Scientist: The target is DNA binding protein HU, with this sequence: MNKGELVDAIAKKAAEKGVTVNKKTADEVLSATLEVIIDTVASGDKVTLVGFGSFEARDRKAREGRNPKTGEKMEIPATKVPAFSAGKSFKEQVSPPSD

The starting minibinder is: SSKNAKKIKVIAIFITQIQPHIRYIRRKIRKGKLSPKKRRKAEQALEILLVLLEMLQDRFKKAGGTPEAQEAASEEGEEAGEEAVAELQ

The predicted pose of the binder on its target:
């Protein structure tokens, strides 16, 4: 599945729920959704999509690392790192059947 | 601006942290222990992640991201993605 095929599937799913959108509108909404997620995480906040997962900025402690250009040791300061975490529903979809 | 630079970094990190999730799902499908219904859903999840990856790569280029910026984010993104996948297990 490519982006165009996903946009088509989104428009069809919305129509099944009684929401008519053309492909162009569905594409624009999908793109805006991703942009809002990126902006929110860049500002240090979290986006939770119930039934899918969350996008957040996680705290990382200061640690020792390597300069990628020189290989020299350097201290990596404490920082916030973007992270995606799969939600419960997503985990259940890829889990084996319960015994 | 610094806002754009933060966005480029966020995008680059998400691009690389999705890879461990793709590998995890492919491994679950390959092992063949999923019911037919769960296998179909896992394949759908995989295809969605691949589309998300494509969209992130497109946004990266449009925001002015460079191969150097992607390389700088790669270690950080891989580590975060591996940690998130470990939480699935």
């Amino acid at each position: 599945m490519n982006k165009g095929e996903l946009v088509d599937a989104i428009a069809k799913k919305a129509a099944e729920k009684g929401v008519t959108v053309n492909k162009k509108t569905a594409d624009e909404v999908l793109s805006a959704t991703l942009e809002v997620i990126i902006d929110t995480v860049a500002s240090g906040d979290k986006v939770t999509l119930v039934g899918f997962g969350s996008f957040e900025a996680r705290d990382r402690k200061a640690r020792e690392g390597r300069n990628p250009k020189t290989g020299e040791k350097m201290e990596i300061p404490a920082t916030k790192v973007p992270a995606f975490s799969a939600g419960k529903s997503f985990k259940e979809q890829v889990s084996p059947p319960s015994d | 601006s610094s806002k754009n630079a933060k966005k480029i970094k966020v995008i680059a990190i998400f691009i690389t942290q999705i890879q461990p999730h793709i590998r995890y799902i492919r491994r679950k499908i390959r092992k063949g222990k999923l019911s037919p219904k769960k296998r179909r859903k896992a394949e759908q999840a995989l295809e969605i992640l691949l589309v998300l990856l494509e969209m992130l790569q497109d946004r990266f280029k449009k925001a002015g991201g460079t191969p150097e910026a992607q390389e700088a984010a790669s270690e950080e993104g891989e580590e975060a993605g591996e940690e998130a996948v470990a939480e699935l297990q």

All structures and binding effects discussed here are inferred by computation, not observed.

What does the mutant I11M+I13W+Q17E+L34I do?

Colleague: It underperforms the start in silico and cannot be placed reliably on the target. In the starting binder, Ile11 meets target Ile38, Ile13 meets Pro82, and Gln17 hydrogen-bonds to the backbone of Pro82 and Phe84, while Leu34 is peripheral. Glutamate lacks glutamine's hydrogen-bond donor and tryptophan may crowd the site, but neither can be singled out.

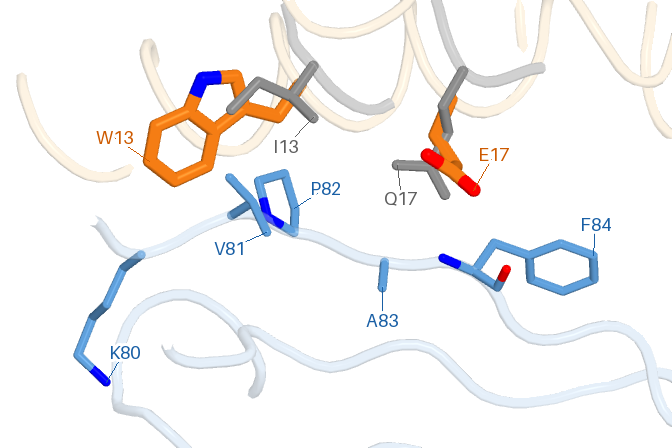
Q17E and I13W beside target Pro82, Ala83 and Phe84, with old side chains gray, new ones orange and target residues blue. The close-ups each come from a single predicted structure, whose polar contacts are dashed; a bond that most other predictions lack is treated as absent in the text.

Scientist: What about V10A+F14H+E79L?

Colleague: Predicted affinity is lower, with no dependable binding arrangement. Binder Val10 and Phe14 normally cover a nonpolar target patch including Val41, Phe55 and Pro82, and Glu79 pairs with target Arg60. The mutant plausibly sacrifices both hydrophobic cover and charge pairing.

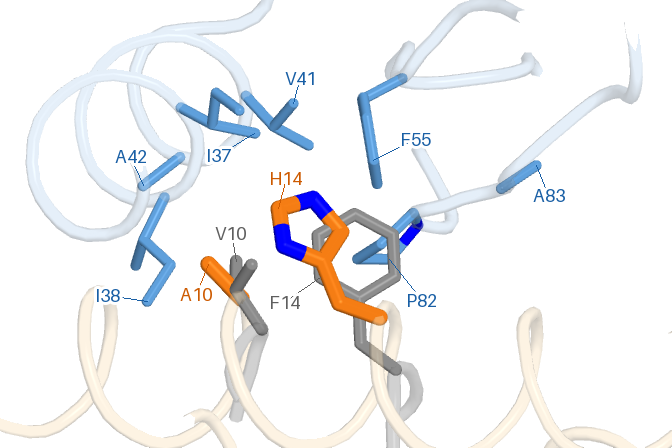
F14H and V10A, laid onto the earlier design's pose, near target Val41, Phe55 and Pro82.

Scientist: And K6G+L49V+E79D+E87K?

Colleague: This underperforms in silico, and its position on HU is uncertain. Binder Lys6 and Leu49 only graze the target, but Glu79 and Glu87 form salt bridges with target Arg60 and Arg58. Shortening one acid and reversing the other's charge could disrupt those pairs, and glycine may loosen the first helix.

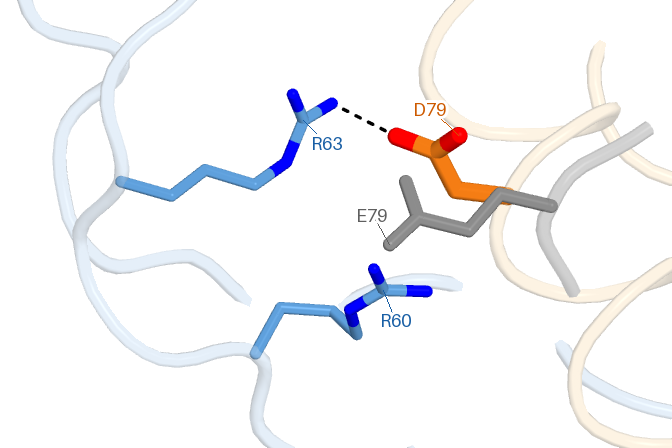
E79D near target Arg60 and Arg63.

Scientist: What happens with A80V, in the third helix?

Colleague: The modelled interface improves, making this the running best. Alanine hardly reaches the target, whereas valine rests against target Val81 and Ala83, probably filling a gap along that strand. Binder Ile13 also gains target Val81, although Leu88 loses Ala86.

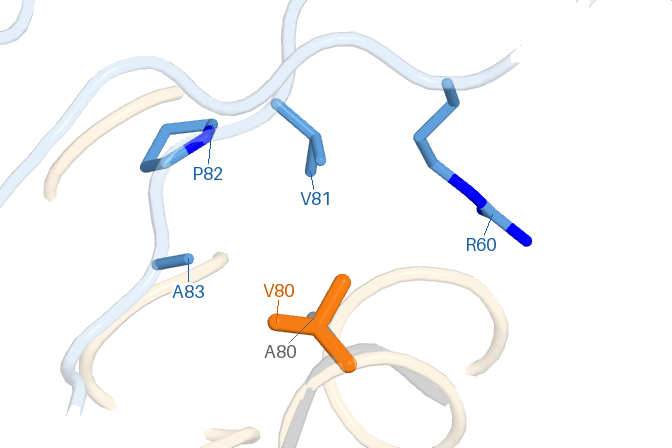
A80V beside target Val81, Pro82 and Ala83.

Scientist: On that background, how does F14I+K28M+K38H+V80H fare?

Colleague: Predicted affinity is much lower, and no trustworthy complex emerges. The mutant replaces the valuable Val80 with a larger polar ring, reshapes the binder's contact with target Phe55 and Pro82 at position 14, and removes the lysine that hydrogen-bonds to target Ser95's backbone. Lys28 is marginal. How the damage divides among them is unknown.

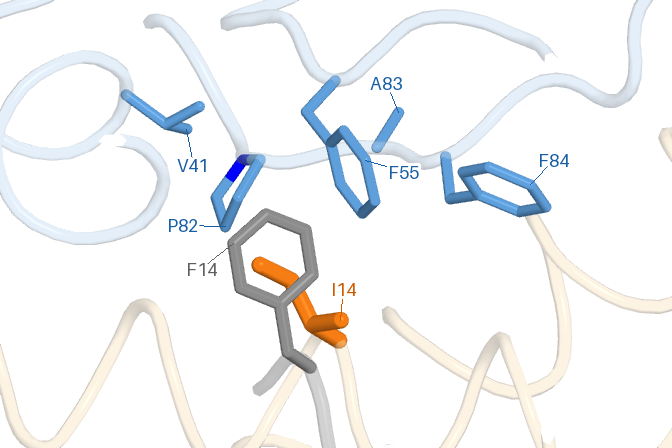
F14I near target Val41, Phe55 and Pro82.

Scientist: What of Y24E+V80G?

Colleague: It underperforms the running best in silico, with no reliable placement. Binder Tyr24 lies against target Val94, and Val80 against Val81 and Ala83. A charged glutamate and a glycine without a side chain both seem poor partners for such nonpolar surfaces.

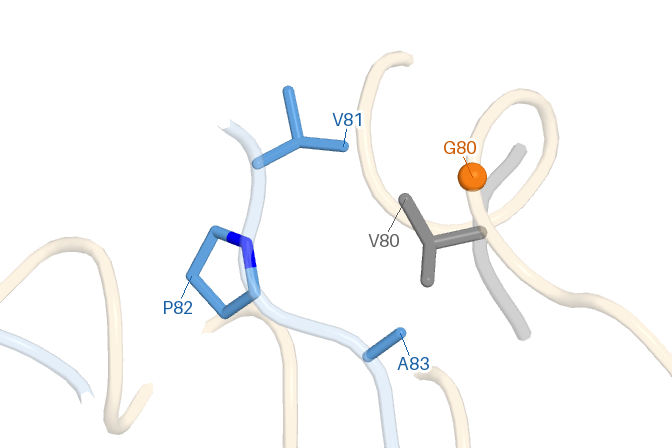
V80G beside target Val81 and Ala83.

Scientist: And I25T alone?

Colleague: The modelled interface deteriorates, and the binding arrangement becomes uncertain. Binder Ile25, in the first helix, touches target Phe90. Threonine is smaller and more polar, so in this background it probably covers that ring too poorly.

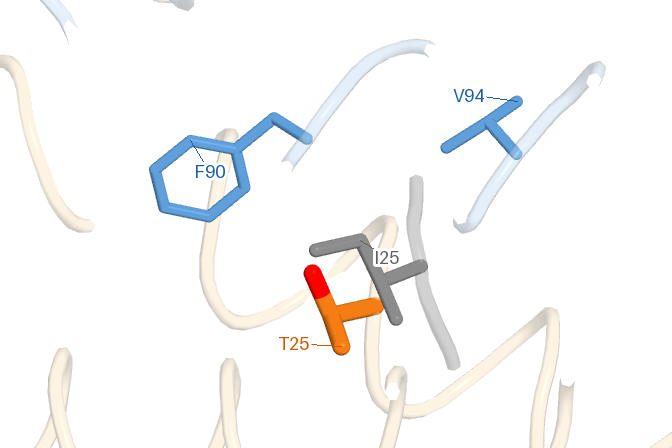
I25T near target Phe90 and Val94.

Scientist: How about F14L+A45G+A84V?

Colleague: This outperforms in silico and becomes the running best. Binder Leu14 keeps target Pro82 and Ala83 but gives up Val41 and Phe55, and Gly45 largely withdraws from Phe90. Meanwhile Val84 reaches target Ser85 and Ile18 gains Phe84, though Gln17 loses its hydrogen bond to Pro82. The helices may settle better overall, but no single change can take the credit.

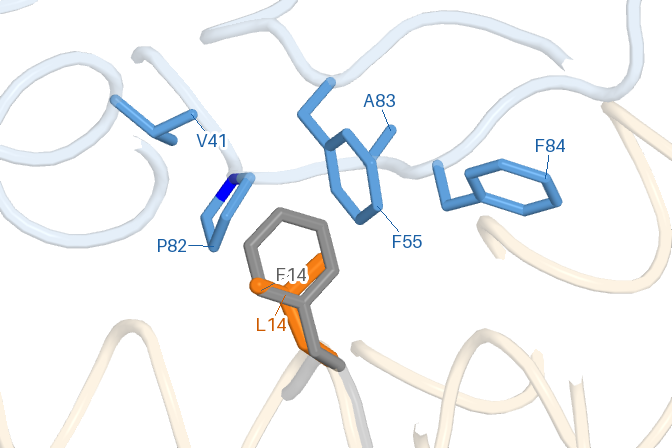
F14L among target Val41, Phe55, Pro82 and Ala83.

Scientist: What does K3M+K7R+K9R+K38N bring?

Colleague: Predicted affinity is higher, so all of these carry forward into the running best. Binder Arg9 hydrogen-bonds to the backbone of target Lys80, where lysine made no lasting contact. Arg7 preserves the salt bridge to target Asp39, and Met3 just brushes Ala42. Asn38 stays against target Gln93 but drops lysine's backbone bonds to Glu92 and Ser95. Arginine's longer reach at position 9 may help, though it is not tested alone.

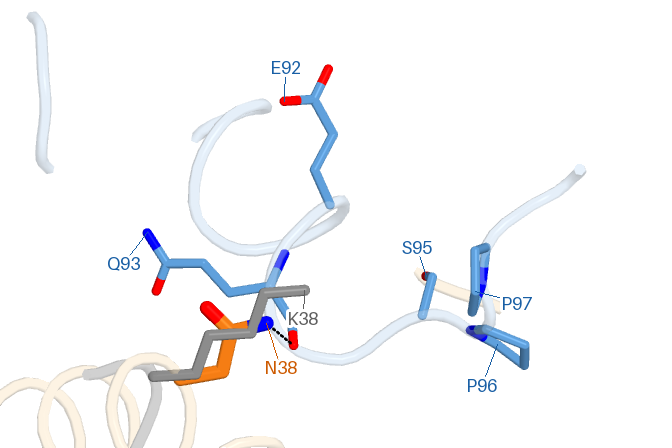
K38N near target Glu92, Gln93 and Ser95.

Scientist: Does the charge reversal E47K matter?

Colleague: Predicted affinity is about the same, and the running best stays. Either side chain lies against target Met1, suggesting that this second-helix position contributes through its carbon chain more than its charge.

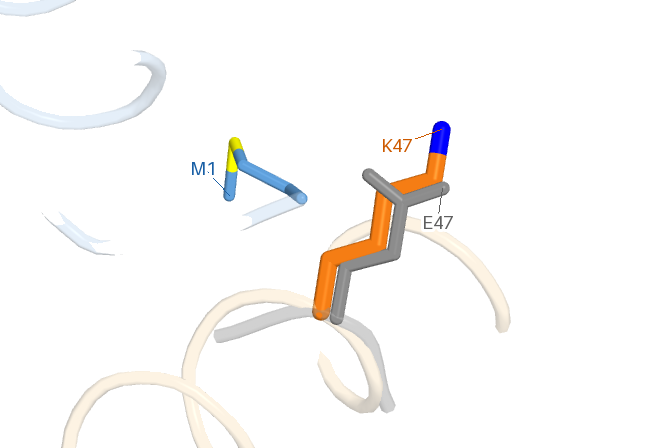
E47K beside target Met1.

Scientist: And R59Q?

Colleague: The modelled interface holds level, so the change is not kept. Binder Arg59 forms a salt bridge with target Glu35 and hydrogen-bonds to the backbone of Ser31. Glutamine loses both but lies against Glu35 and Ile38. That may compensate, or the exposed charge pair may be worth little.

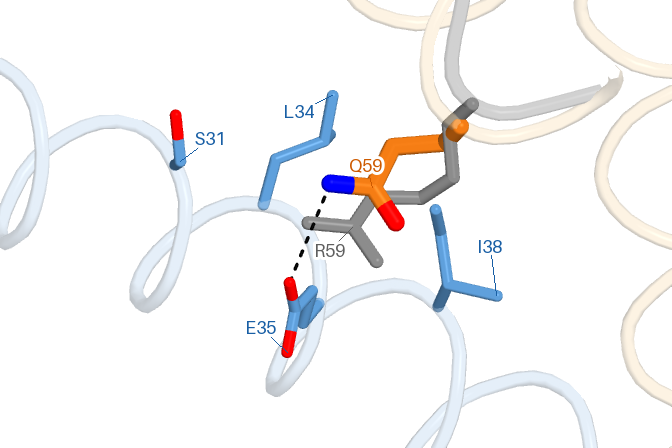
R59Q near target Ser31, Glu35 and Ile38.

Scientist: What about H21M+E43K?

Colleague: The modelled interface improves, giving a new running best. Binder Met21 keeps histidine's contact with target Phe84 without its backbone hydrogen bond, and position 43 has no persistent target contact either way. Leu14 gains target Phe55, Ile25 gains Val94, and Gln17 bonds to Pro82 again, while Gln17 and Ile18 lose side-chain packing with Phe84 and Glu79 loses Arg60. Flexible, nonpolar methionine may suit the aromatic ring, but Lys43 could contribute indirectly.

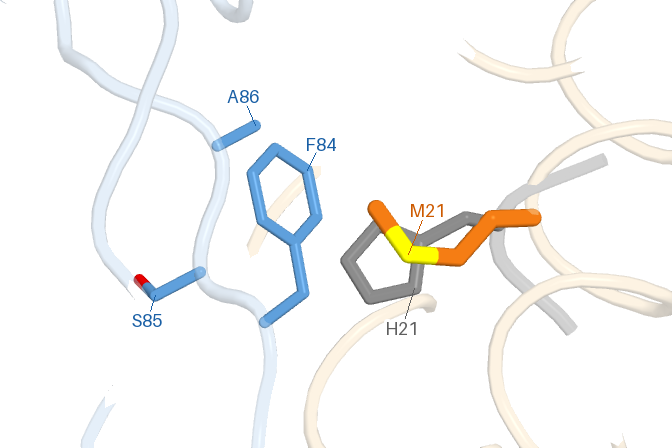
H21M beside target Phe84, Ser85 and Ala86.

Scientist: How does L49Y+E75D+V80K+E83Q compare?

Colleague: It underperforms by a wide margin in silico. Binder Lys80 loses target Ala83 and puts a positive charge near Arg58, while Gln83 forfeits salt bridges to Arg58 and Arg60. Together these likely spoil the electrostatic match. Tyr49 also trades leucine's contact with target Phe52 for Val94, and Asp75 loses only a faint touch on Arg63.

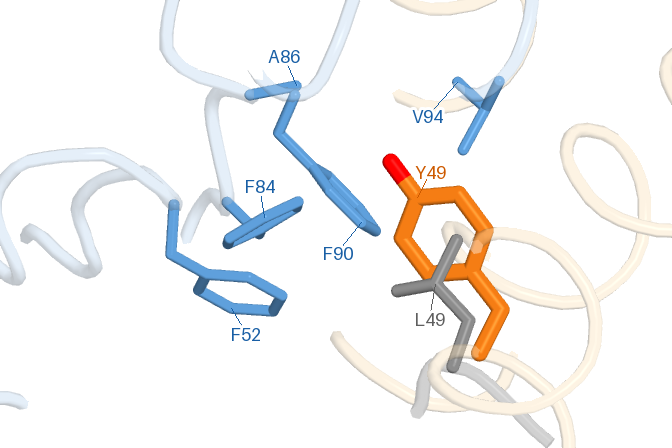
L49Y among target Phe52, Phe84, Phe90 and Val94.

Scientist: And G45M+R59K, both in the second helix?

Colleague: Predicted affinity is lower. Yet binder Met45 reaches target Phe52 and Phe90, which glycine scarcely does, and Lys59 makes a salt bridge with Glu35 that Arg59 lacks in the running best. These local gains do not explain the result. Methionine might displace the first helix, since Leu14 loses target Ala83 and both Tyr24 and Lys28 lose Val94.

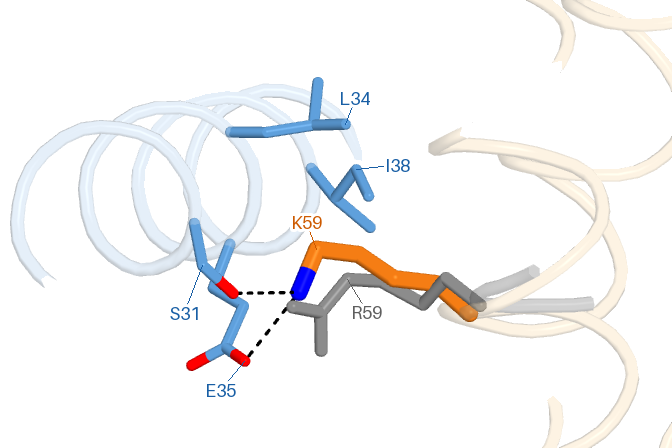
R59K near target Ser31, Leu34 and Glu35.

Scientist: What comes of K6V+I11L+I48V+E83Q?

Colleague: The modelled interface deteriorates. Binder Val48 keeps target Phe52 but no longer reaches Leu6, and Gln83 has a hydrogen bond to Arg58 in place of salt bridges to Arg58 and Arg60. These losses seem to outweigh Val6 meeting target Ala42, while Leu11 retains Ile38. E83Q again accompanies a decline, though never in isolation.

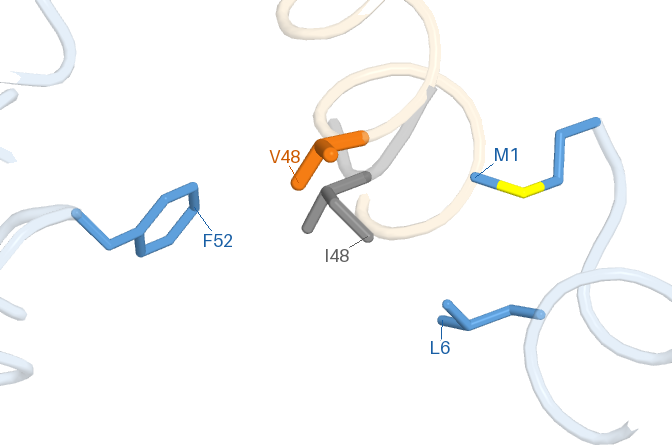
I48V near target Met1, Leu6 and Phe52.

Scientist: What about I25T+P36K+E47K+V51A?

Colleague: It roughly ties in silico, leaving the running best in place. Binder Thr25 loses target Phe90 but keeps Val94, and position 36 stays clear of the target. Lys47 still touches target Met1 without glutamate's hydrogen bond. Ala51 gives up target Asn2 and Lys3, keeps Leu6 and bonds backbone to backbone with Met1. Ile18 regains target Phe84, which may offset the losses.

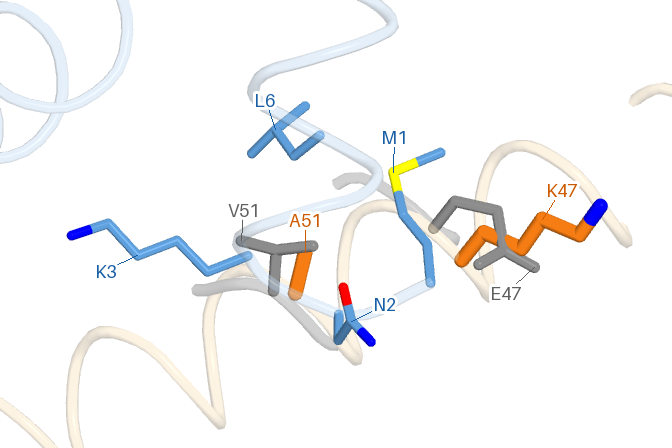
V51A and E47K beside target Met1, Asn2, Lys3 and Leu6.

Scientist: And I13K?

Colleague: Predicted affinity is lower. Binder Ile13 covers target Val81 and Pro82, whereas lysine retains only Pro82. Farther along the helix, Ile25 loses target Phe90, and Tyr24 and Lys28 lose Val94. A branched hydrophobe probably seats this helix on the strand better than a flexible, charged chain.

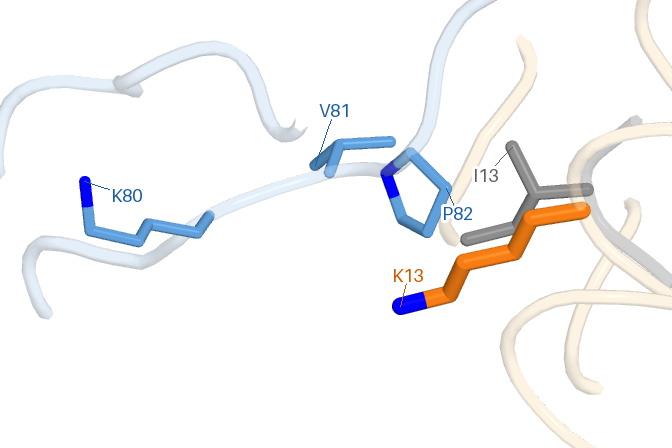
I13K beside target Lys80, Val81 and Pro82.

Scientist: How does I25T+K31S+R59Q do?

Colleague: Predicted affinity is essentially unchanged, so none of these is kept. Binder Gln59 preserves the backbone bond to target Ser31 and adds Leu34 and Ile38, while position 31 has no stable contact. Thr25 again keeps target Val94 and loses Phe90 as Ile18 picks up Phe84. The cost of I25T seen earlier evidently depends on its surroundings.

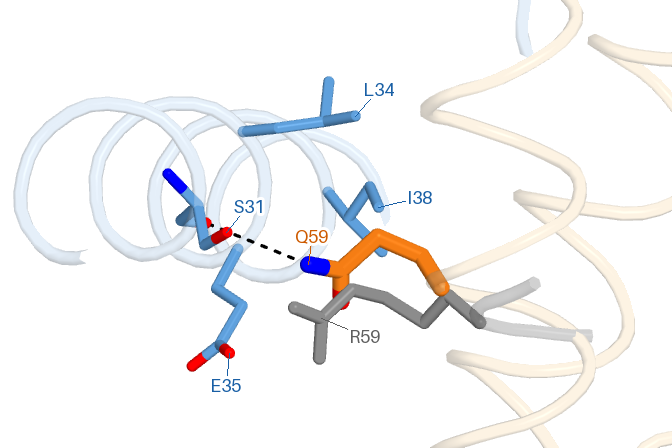
R59Q among target Ser31, Leu34, Glu35 and Ile38.

Scientist: Which design is best overall?

Colleague: The one carrying K3M+K7R+K9R+F14L+H21M+K38N+E43K+A45G+A80V+A84V. It far outperforms the start in silico, and its interface is predicted with confidence. Its sequence is: SSMNAKRIRVIAILITQIQPMIRYIRRKIRKGKLSPKNRRKAKQGLEILLVLLEMLQDRFKKAGGTPEAQEAASEEGEEVGEEVVAELQ

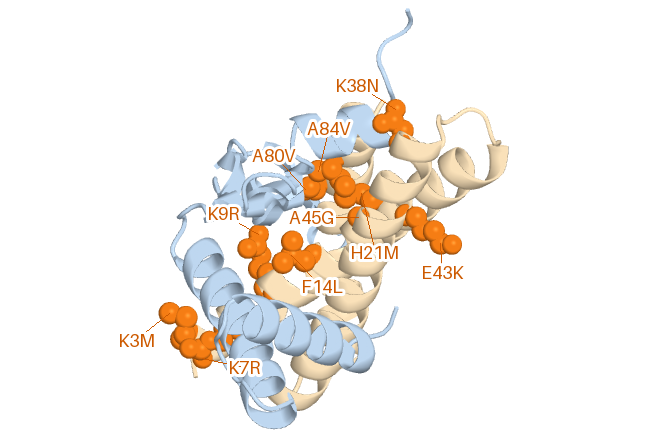
The final complex, with the target pale blue, the binder pale orange and side chains that differ from the start as orange spheres.

Scientist: So what does this target want from a binder?

Colleague: The predictions favor nonpolar side chains along the target strand from Val81 to Phe84, supplied by binder Val10, Ile13, Leu14, Met21 and Val80. Single changes give the clearest support for valine over alanine at 80 and isoleucine over lysine at 13. Gln17 and Arg9 add hydrogen-bond donors for the target backbone there.

Binder Ile48, Leu49, Leu52 and Met55 cover further hydrophobic ground, including target Leu6, Leu34, Phe52 and Phe55, while Tyr24 and Ile25 meet the helix bearing Phe90 and Val94. Around the edges, the models favor acids at binder 79, 83 and 87 facing target Arg58, Arg60 and Arg63, and a basic residue at 7 facing Asp39. Position 47 tolerates lysine, and 59 glutamine.

The predictions argue against lysine at 13 and, less directly, against positive charge or lost acids near the target's arginines, glycine or polar residues at 80, and added bulk at 45. Threonine at 25 is a risk that only some backgrounds absorb.